# A minibinder against a DUF370 domain-containing protein

The target is a DUF370 domain-containing protein from Alicyclobacillaceae, and the starting design is a 93-residue helical minibinder.

Target sequence: MLFIHLGGDMMVSTKDVIAILDNKMVNVCDDTRRFLQAADAKGLVFRVESGPEKSIVITETRVFISPISSLTLKKRAGYITDVDG

Starting design: SEEEELERKLRKGFNLFSSRLARRAKNLPNADEIREAIRKARKTLKKDPKKGAKQLLQFLNKVFGPGADYVGLPGPDDDEEDKEAMAAFLRLA

Predicted complex (target, then binder):
């Protein structure tokens, strides 16, 4: 089973990931902001460590705010998916 | 025909994506909205696979923003046909 490192000591299983977002979307998409506010109210939001908030990783059990860019996390997840024919 | 093959891939990709999305999202605060969006898009998919697939992806772009990556929904153990179907679906995003 493969894992994606989100920063600090935090790893998530790729099978639990729903979506990886650029954190800038919170500022420009009202529905995204409302989703994060609702998730935070339910105690689902976890900030991986202090520092820049670059990406949001939505998983089955938690919503992580990661200091690692969404592009970098996509590349890490891509190593587990082979779509070549 | 190539169009018929694309439509078959889109139906398969939609089913794979939506099933995994629904399962993983069931505890999210917007789980009901996601299930509703899947149900509506599946009705459209039956008549028009491209339109139905785009309808679901447009909803997700609204909720998670354009440029969201759903890289965890394709599975590492998917066979080649499933990977191709998922890729065809996701290219409409």
């Amino acid at each position: 089973m493969l894992f994606i490192h989100l920063g600090g000591d935090m790893m998530v299983s790729t099978k639990d990931v729903i979506a990886i977002l650029d954190n800038k979307m919170v500022n420009v998409c009202d529905d995204t902001r409302r989703f994060l506010q609702a998730a935070d109210a339910k105690g689902l939001v976890f900030r991986v460590e202090s520092g820049p908030e670059k990406s949001i990783v939505i998983t089955e059990t938690r919503v992580f705010i990661s200091p690692i860019s969404s592009l970098t996390l996509k590349k890490r997840a891509g190593y587990i998916t082979d779509v070549d024919g | 025909s190539e169009e018929e093959e694309l439509e078959r891939k889109l139906r398969k990709g939609f089913n794979l994506f939506s099933s995994r999305l629904a399962r993983r999202a069931k505890n999210l605060p917007n789980a009901d909205e996601i299930r509703e969006a899947i149900r509506k898009a599946r009705k459209t998919l039956k008549k028009d696979p491209k339109k139905g697939a785009k309808q679901l992806l447009q909803f997700l772009n609204k909720v998670f923003g354009p440029g969201a990556d759903y890289v965890g929904l394709p599975g590492p153990d998917d066979d080649e046909e499933d990977k191709e179907a998922m890729a065809a679906f996701l290219r409409l995003a």

The binder sits across a hydrophobic patch formed by the target's strands and an adjoining helix. Its Leu28 and Phe64 both rest on target Phe35 and Ile58, while its Arg24, in helix 1, hydrogen-bonds to the target backbone at Lys15 and Val17. In helix 3, binder Lys62 and Val63 meet target Asp31 and Thr32. In the following loop, binder Asp69 pairs its backbone with target Ile20 and forms a salt bridge with target Lys74.

All structures and binding outcomes here are predicted computationally, and none is measured by experiment. Each step is compared with the baseline, the best design up to that point.

## Step 1: Arg24Thr/Leu28Met/Pro74Ser

Arg24Thr/Leu28Met/Pro74Ser is computed to be strongly unfavorable. Binder Thr24 lies against target Ile18 and Glu60 but lacks arginine's hydrogen bonds to the target backbone. Binder Met28 keeps target Phe35 and loses Ile18 and Ile58, while binder position 74 has no lasting contact before or after. Either loss could matter, and the starting design remains the baseline.

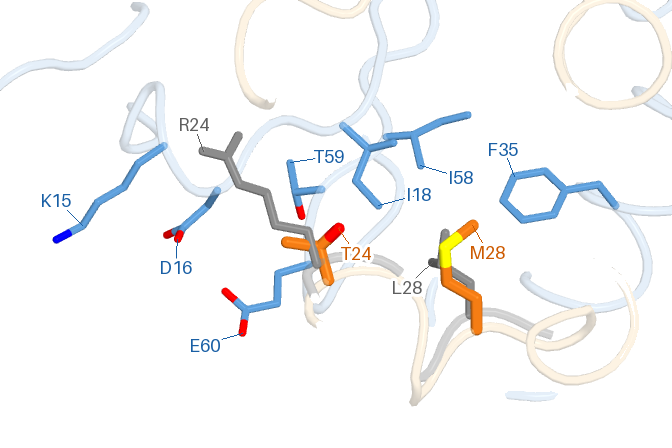
Arg24Thr and Leu28Met near target Lys15, Ile18 and Phe35, with old side chains gray, new ones orange and target residues blue. Dashes in these pictures mark polar contacts in a single prediction; only those that persist from model to model count as bonds in the text.

## Step 2: Arg24Lys/Leu28Lys/Phe64Asn

Together, these mutations are computed to be highly unfavorable, and no reliable pose emerges. Binder Leu28 and Phe64 both give way to polar side chains, which probably make poor partners for target Phe35 and Ile58.

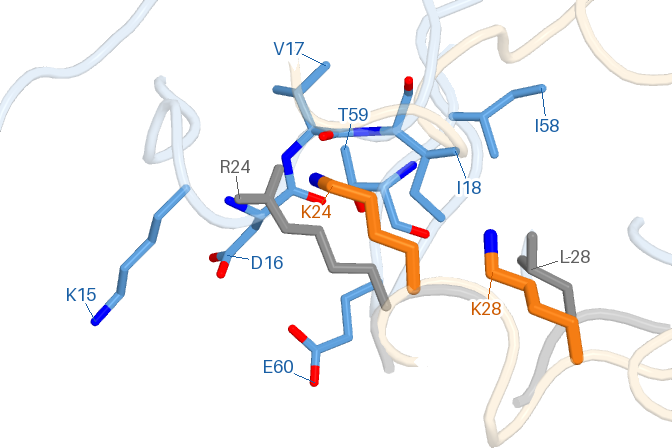
Arg24Lys and Leu28Lys overlaid on the baseline pose, near target Lys15, Ile18 and Ile58.

## Step 3: Asn27Gln/Gly65Thr/Lys83Arg

Asn27Gln/Gly65Thr/Lys83Arg is computed to be favorable and becomes the baseline. Where binder Gly65 only grazes the target, Thr65 nestles against target Met25, Val26, Cys29 and Thr32, and its backbone hydrogen-bonds to the last of these. Binder Gln27 and Arg83 make only glancing contact.

Several interactions disappear, including the hydrogen bond from binder position 27 to target Lys42 and the contact of binder Phe64 with target Leu21. Threonine filling space beside the target helices plausibly outweighs them, although it is not tested alone.

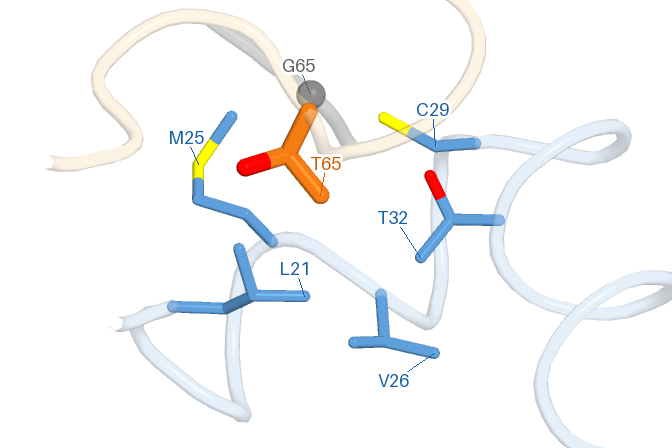
Gly65Thr among target Leu21, Met25, Val26, Cys29 and Thr32.

## Step 4: Leu28Val/Thr65Val/Tyr70Leu

This trio is computed to be very unfavorable, leaving the binder's placement uncertain. At binder position 28, valine may fall short of target Ile18, Phe35 and Ile58. At 65 it keeps threonine's shape but removes a hydroxyl near target Thr32. Binder Tyr70 touches the target only lightly in this baseline, so its contacts explain little.

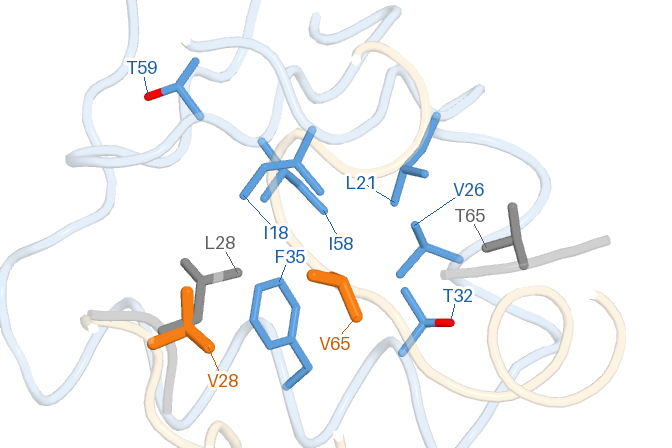
Thr65Val and Leu28Val overlaid on the baseline pose, near target Val26, Thr32, Phe35 and Ile58.

## Step 5: Leu28Phe/Val63Ala

Pairing Leu28Phe with Val63Ala is computed to be sharply unfavorable, with no dependable pose. An aromatic ring may be too bulky for leucine's place against target Ile18, Phe35 and Ile58. Binder Val63 bonds to target Thr32 through its backbone, which alanine retains, so any cost there may be indirect.

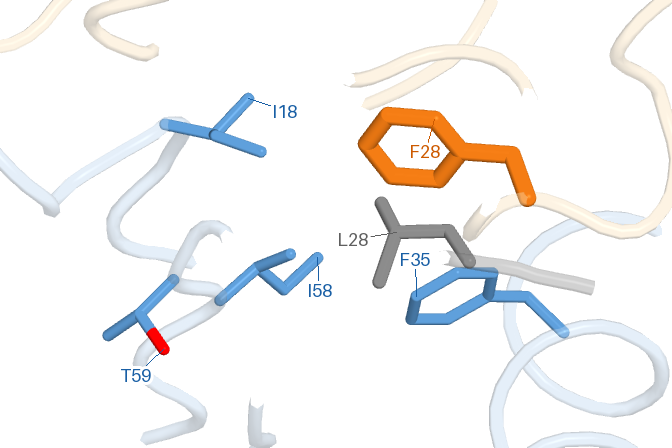
Leu28Phe beside target Ile18, Phe35, Ile58 and Thr59.

## Step 6: Phe64Arg/Val71Pro/Leu73Met

The combination is computed to be strongly unfavorable, and the complex cannot be modelled with confidence. Arginine puts a charge where binder Phe64 covers target Phe35 and Ile58. Binder Val71 and Leu73 only brush the target, though proline could reshape their loop.

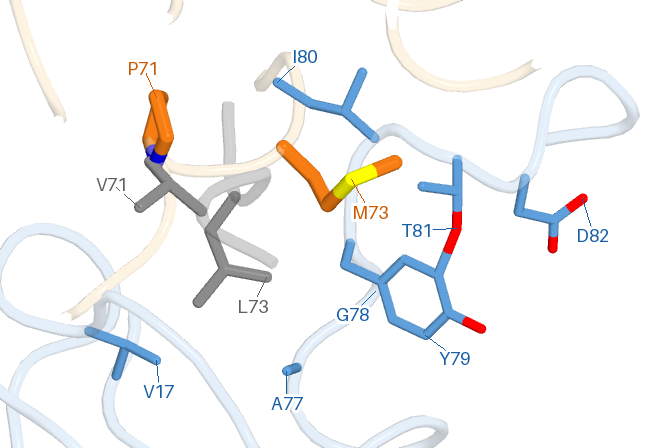
Leu73Met and Val71Pro overlaid on the baseline pose, near target Val17, Ala77 and Tyr79.

## Step 7: Asn30Met/Leu73Val

This pair is computed to be favorable, and both mutations join the baseline. Binder Met30 keeps asparagine's contact with target Phe35 and extends to Arg34. Binder Val73 settles on target Ile18, whereas leucine only skims target Val17 and Tyr79. Both changes suggest better nonpolar packing, but their shares cannot be separated.

Elsewhere, binder Glu33 gains a salt bridge with target Arg34, and binder Lys62 gains contact with target Cys29 and a backbone hydrogen bond with Thr32. Binder Leu28 and Thr65 let go of target Ile58 and Cys29, respectively.

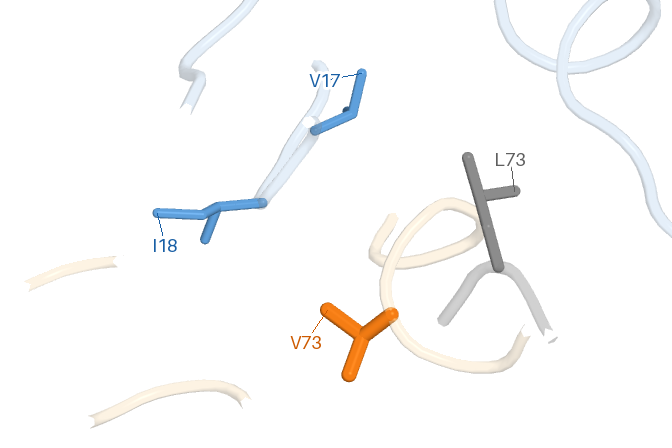
Leu73Val near target Val17 and Ile18, with the earlier binder overlaid on the variant's pose.

## Step 8: Asn30's replacement and Phe64, Met30Gln/Phe64Tyr

Met30Gln/Phe64Tyr is computed to be highly unfavorable and yields no trustworthy pose. In the baseline, binder Phe64 lies among target Ile18, Ala19, Phe35 and Ile58, where tyrosine's hydroxyl may lack both room and a partner. Glutamine also adds polarity beside target Phe35.

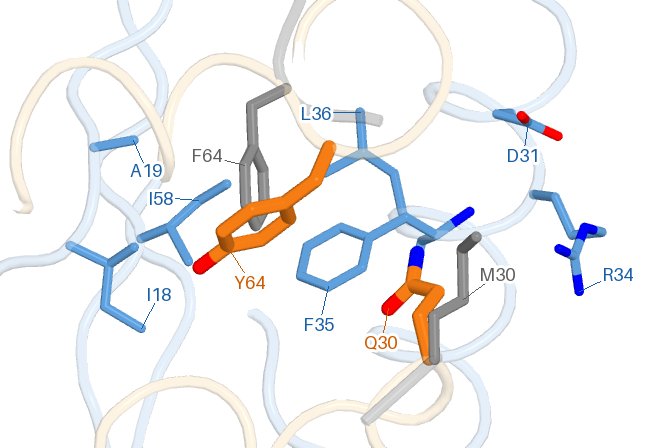
Phe64Tyr and Met30Gln overlaid on the baseline pose, near target Ile18, Arg34, Phe35 and Ile58.

## Step 9: Phe64Met/Gly75Ser

With Phe64Met/Gly75Ser, the change is computed to be very unfavorable, and the binding mode is unresolved. Methionine is hydrophobic but may not reproduce the flat ring's fit against target Phe35 and Ile58. Binder Gly75 has no persistent target contact, although serine could restrict its loop.

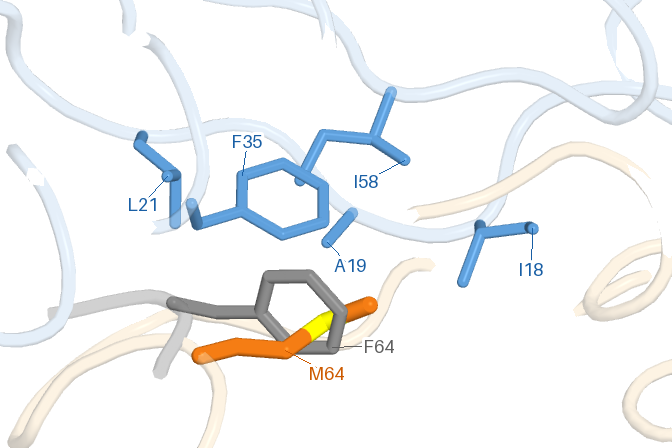
Phe64Met among target Ile18, Ala19, Leu21, Phe35 and Ile58.

## Step 10: Arg24Lys/Pro76Leu

Arg24Lys/Pro76Leu is computed to be roughly neutral, so the baseline stays. Binder Lys24 keeps the hydrogen bond to the backbone of target Lys15, loses the one to Val17 and adds a salt bridge with target Glu60. Binder Leu76 rests on target Leu2, as proline does. Binder Val71 gains target Ile20, while binder Phe64 loses target Ile18 and Ala19. The exchanges appear to balance.

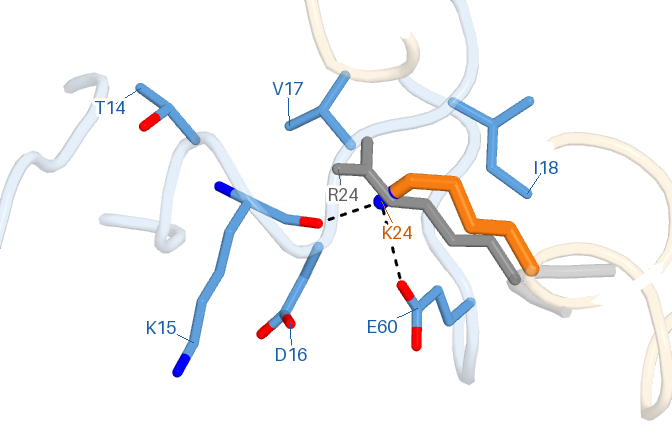
Arg24Lys beside target Lys15, Val17, Ile18 and Glu60.

## Step 11: Arg24Glu/Val71Ala/Pro76Asn

These three mutations are computed to be strongly unfavorable, with no well-defined complex. Glutamate cannot donate arginine's hydrogen bonds and may be repelled by target Asp16 and Glu60. The other two changes could loosen the binder loop's contacts with target Ala77 and Leu2.

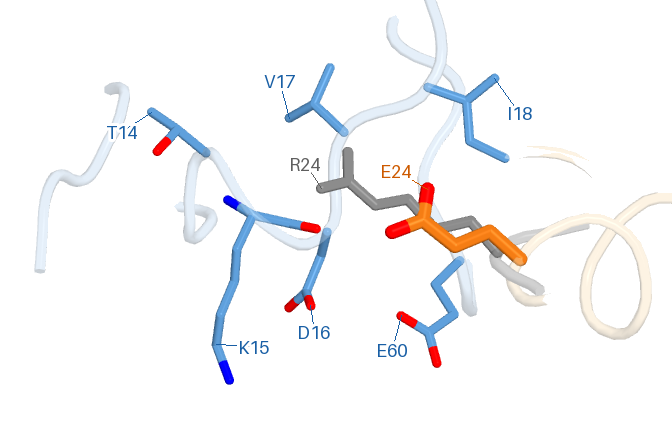
Arg24Glu overlaid on the baseline pose, near target Lys15, Asp16, Val17 and Glu60.

## Step 12: Arg24Leu/Asn61Ser/Val71Gly

This set is computed to be unfavorable by a wide margin, and the pose shifts. Binder Leu24 meets target Ile18, Phe35 and Glu60, while binder Arg20 takes over the hydrogen bond to target Lys15. Binder Gly71 pairs its backbone with target Ile18, and binder Ser61 has no stable contact.

The new interactions apparently fail to repay the losses: binder Pro29 leaves target Phe35 and Ala39, and binder Met30 leaves target Arg34.

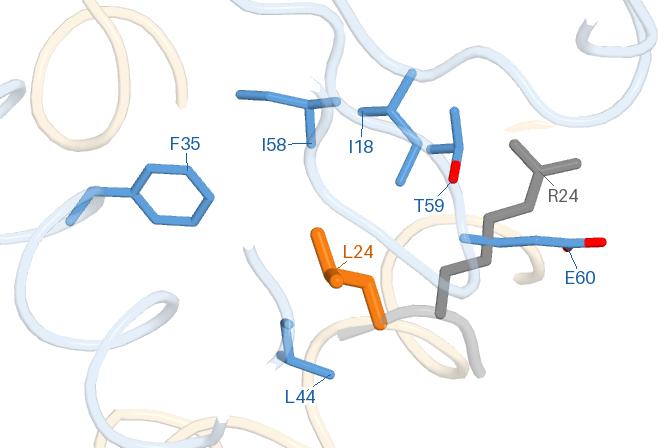
Arg24Leu near target Ile18, Phe35 and Glu60, with the earlier binder overlaid on the variant's pose.

## Step 13: Ala25Met/Val63Asp

Ala25Met/Val63Asp is computed to be sharply unfavorable, and the binder finds no convincing position. In the baseline, binder Val63 leans on target Phe35, probably a poor neighbor for a carboxylate. Methionine may also crowd the spot where binder Ala25 just reaches target Ile18.

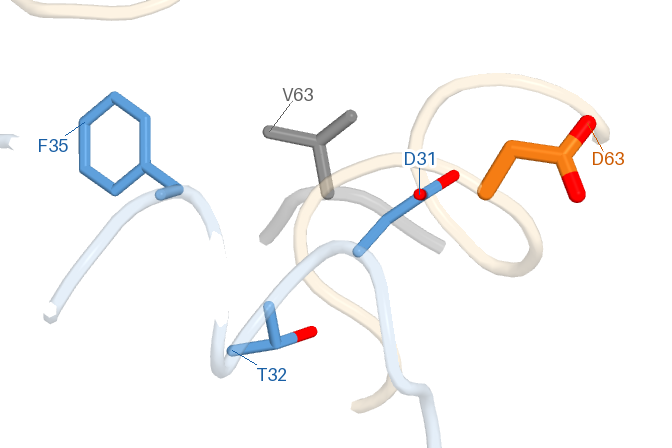
Val63Asp overlaid on the baseline pose, near target Asp31, Thr32 and Phe35.

## Step 14: Leu21Asn/Phe64Ile/Asp69Glu

Made together, these changes are computed to be highly unfavorable, without a reliable pose. Branched isoleucine may fit the ring's site poorly, and the longer glutamate could disturb the salt bridge with target Lys74. Binder Leu21 hardly meets the target, so its replacement might instead affect the binder's own fold.

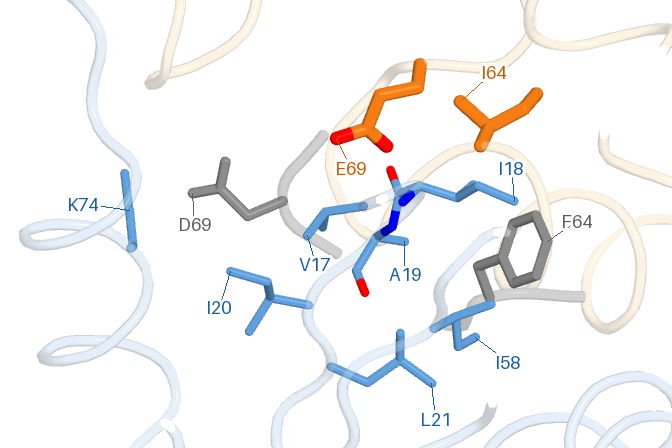
Phe64Ile and Asp69Glu overlaid on the baseline pose, near target Ile18, Ile20, Ile58 and Lys74.

## Step 15: Arg24Thr/Gln27Asn

The Arg24Thr/Gln27Asn pair is computed to be very unfavorable. Binder Thr24 again touches target Ile18 and Glu60 without bonding to Lys15 or Val17. Binder Asn27 and Arg23 gain polar contacts with target Glu60, but binder Met30 and Glu33 lose target Arg34. Since Asn27 restores the starting residue, threonine seems the likelier cause, though neither mutation is isolated.

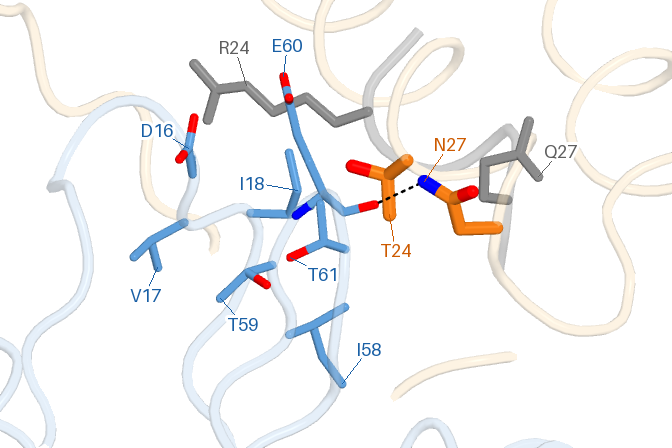
Arg24Thr and Gln27Asn near target Val17, Ile18 and Glu60.

## Step 16: Tyr70Arg/Pro74Phe

Introducing Tyr70Arg/Pro74Phe is computed to be strongly unfavorable and leaves the pose in doubt. Arginine replaces a ring resting on target Ala19 and may bring positive charge close to target Lys74. Binder Pro74 has no lasting target contact to explain an effect.

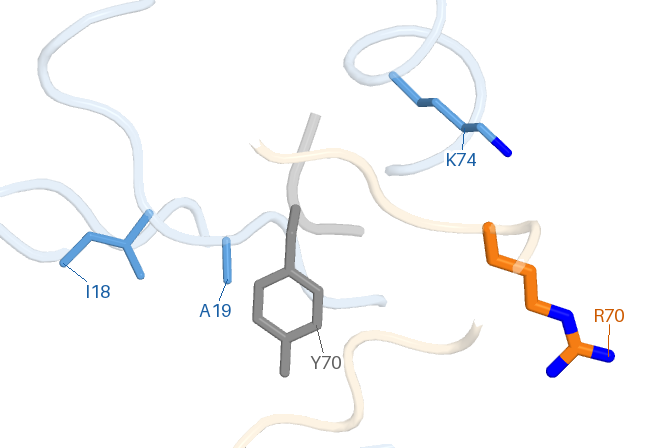
Tyr70Arg overlaid on the baseline pose, near target Ile18, Ala19 and Lys74.

## Step 17: Gln27Phe/Tyr70Pro/Pro76Arg

This triple mutation is computed to be heavily unfavorable, with no credible placement. Proline removes the ring beside target Ala19 and could distort the adjacent backbone pairing of binder Asp69 with target Ile20. Arginine near target Leu2, or a bulky ring at binder position 27, may add to the cost.

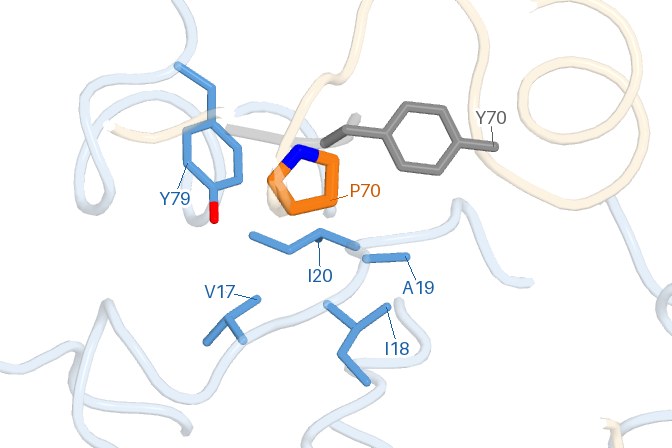
Tyr70Pro near target Ile18, Ala19 and Ile20.

## Step 18: Arg24His/Gln27Ile/Ala68Met

Arg24His/Gln27Ile/Ala68Met is computed to be highly unfavorable, and its pose is uncertain. Histidine, shorter than arginine and mostly uncharged, probably cannot replace its bonds to target Lys15 and Val17. Binder Gln27 and Ala68 have only marginal contacts, which reveal little about their part.

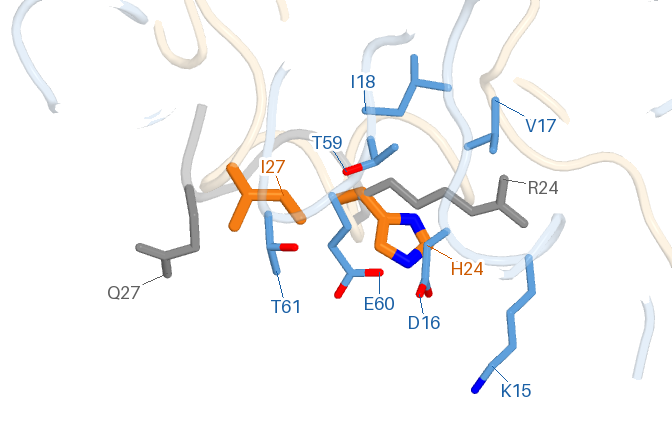
Arg24His and Gln27Ile overlaid on the baseline pose, near target Lys15, Val17 and Glu60.

## The resulting design: Asn27Gln/Asn30Met/Gly65Thr/Leu73Val/Lys83Arg

The best design carries the mutations of steps 3 and 7 and is computed to be far more favorable than the start, with a confidently predicted interface.

Final design: SEEEELERKLRKGFNLFSSRLARRAKQLPMADEIREAIRKARKTLKKDPKKGAKQLLQFLNKVFTPGADYVGVPGPDDDEEDREAMAAFLRLA

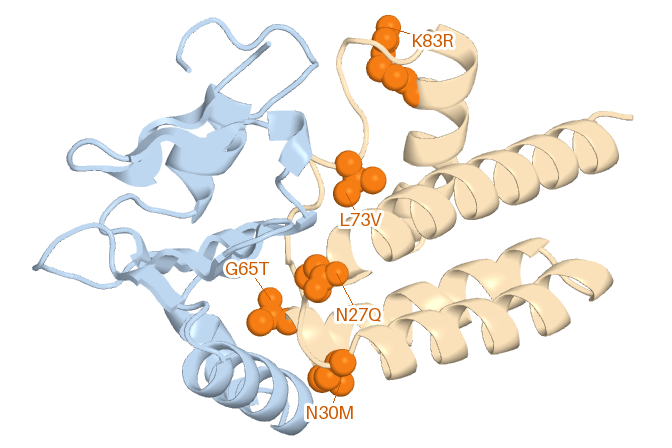
The final complex, with the target pale blue, the binder pale orange and side chains that differ from the start as orange spheres.

## What this target wants from a binder

Every step combines mutations, so preferences at single positions are inferences. The predictions favor closely fitted nonpolar cover for target Ile18, Phe35 and Ile58, supplied by binder Phe64 and Leu28 with support from Pro29 and Val63. Every variant replacing Leu28 or Phe64 fares far worse, even when the substitute is hydrophobic. At binder position 24, they favor a long, positive hydrogen-bond donor that reaches the target backbone at Lys15: arginine, with lysine apparently tolerated.

Around this center, the favored design places Thr65 against target Met25, Val26 and Thr32, Met30 and Glu33 against target Arg34, and Val73 on target Ile18. It keeps Asp69 paired with target Ile20 and Lys74, and Tyr70 on target Ala19.

The predictions argue against polar or charged groups on the hydrophobic patch, short or acidic side chains at binder position 24, and new prolines in the binder loop that runs along the target strand.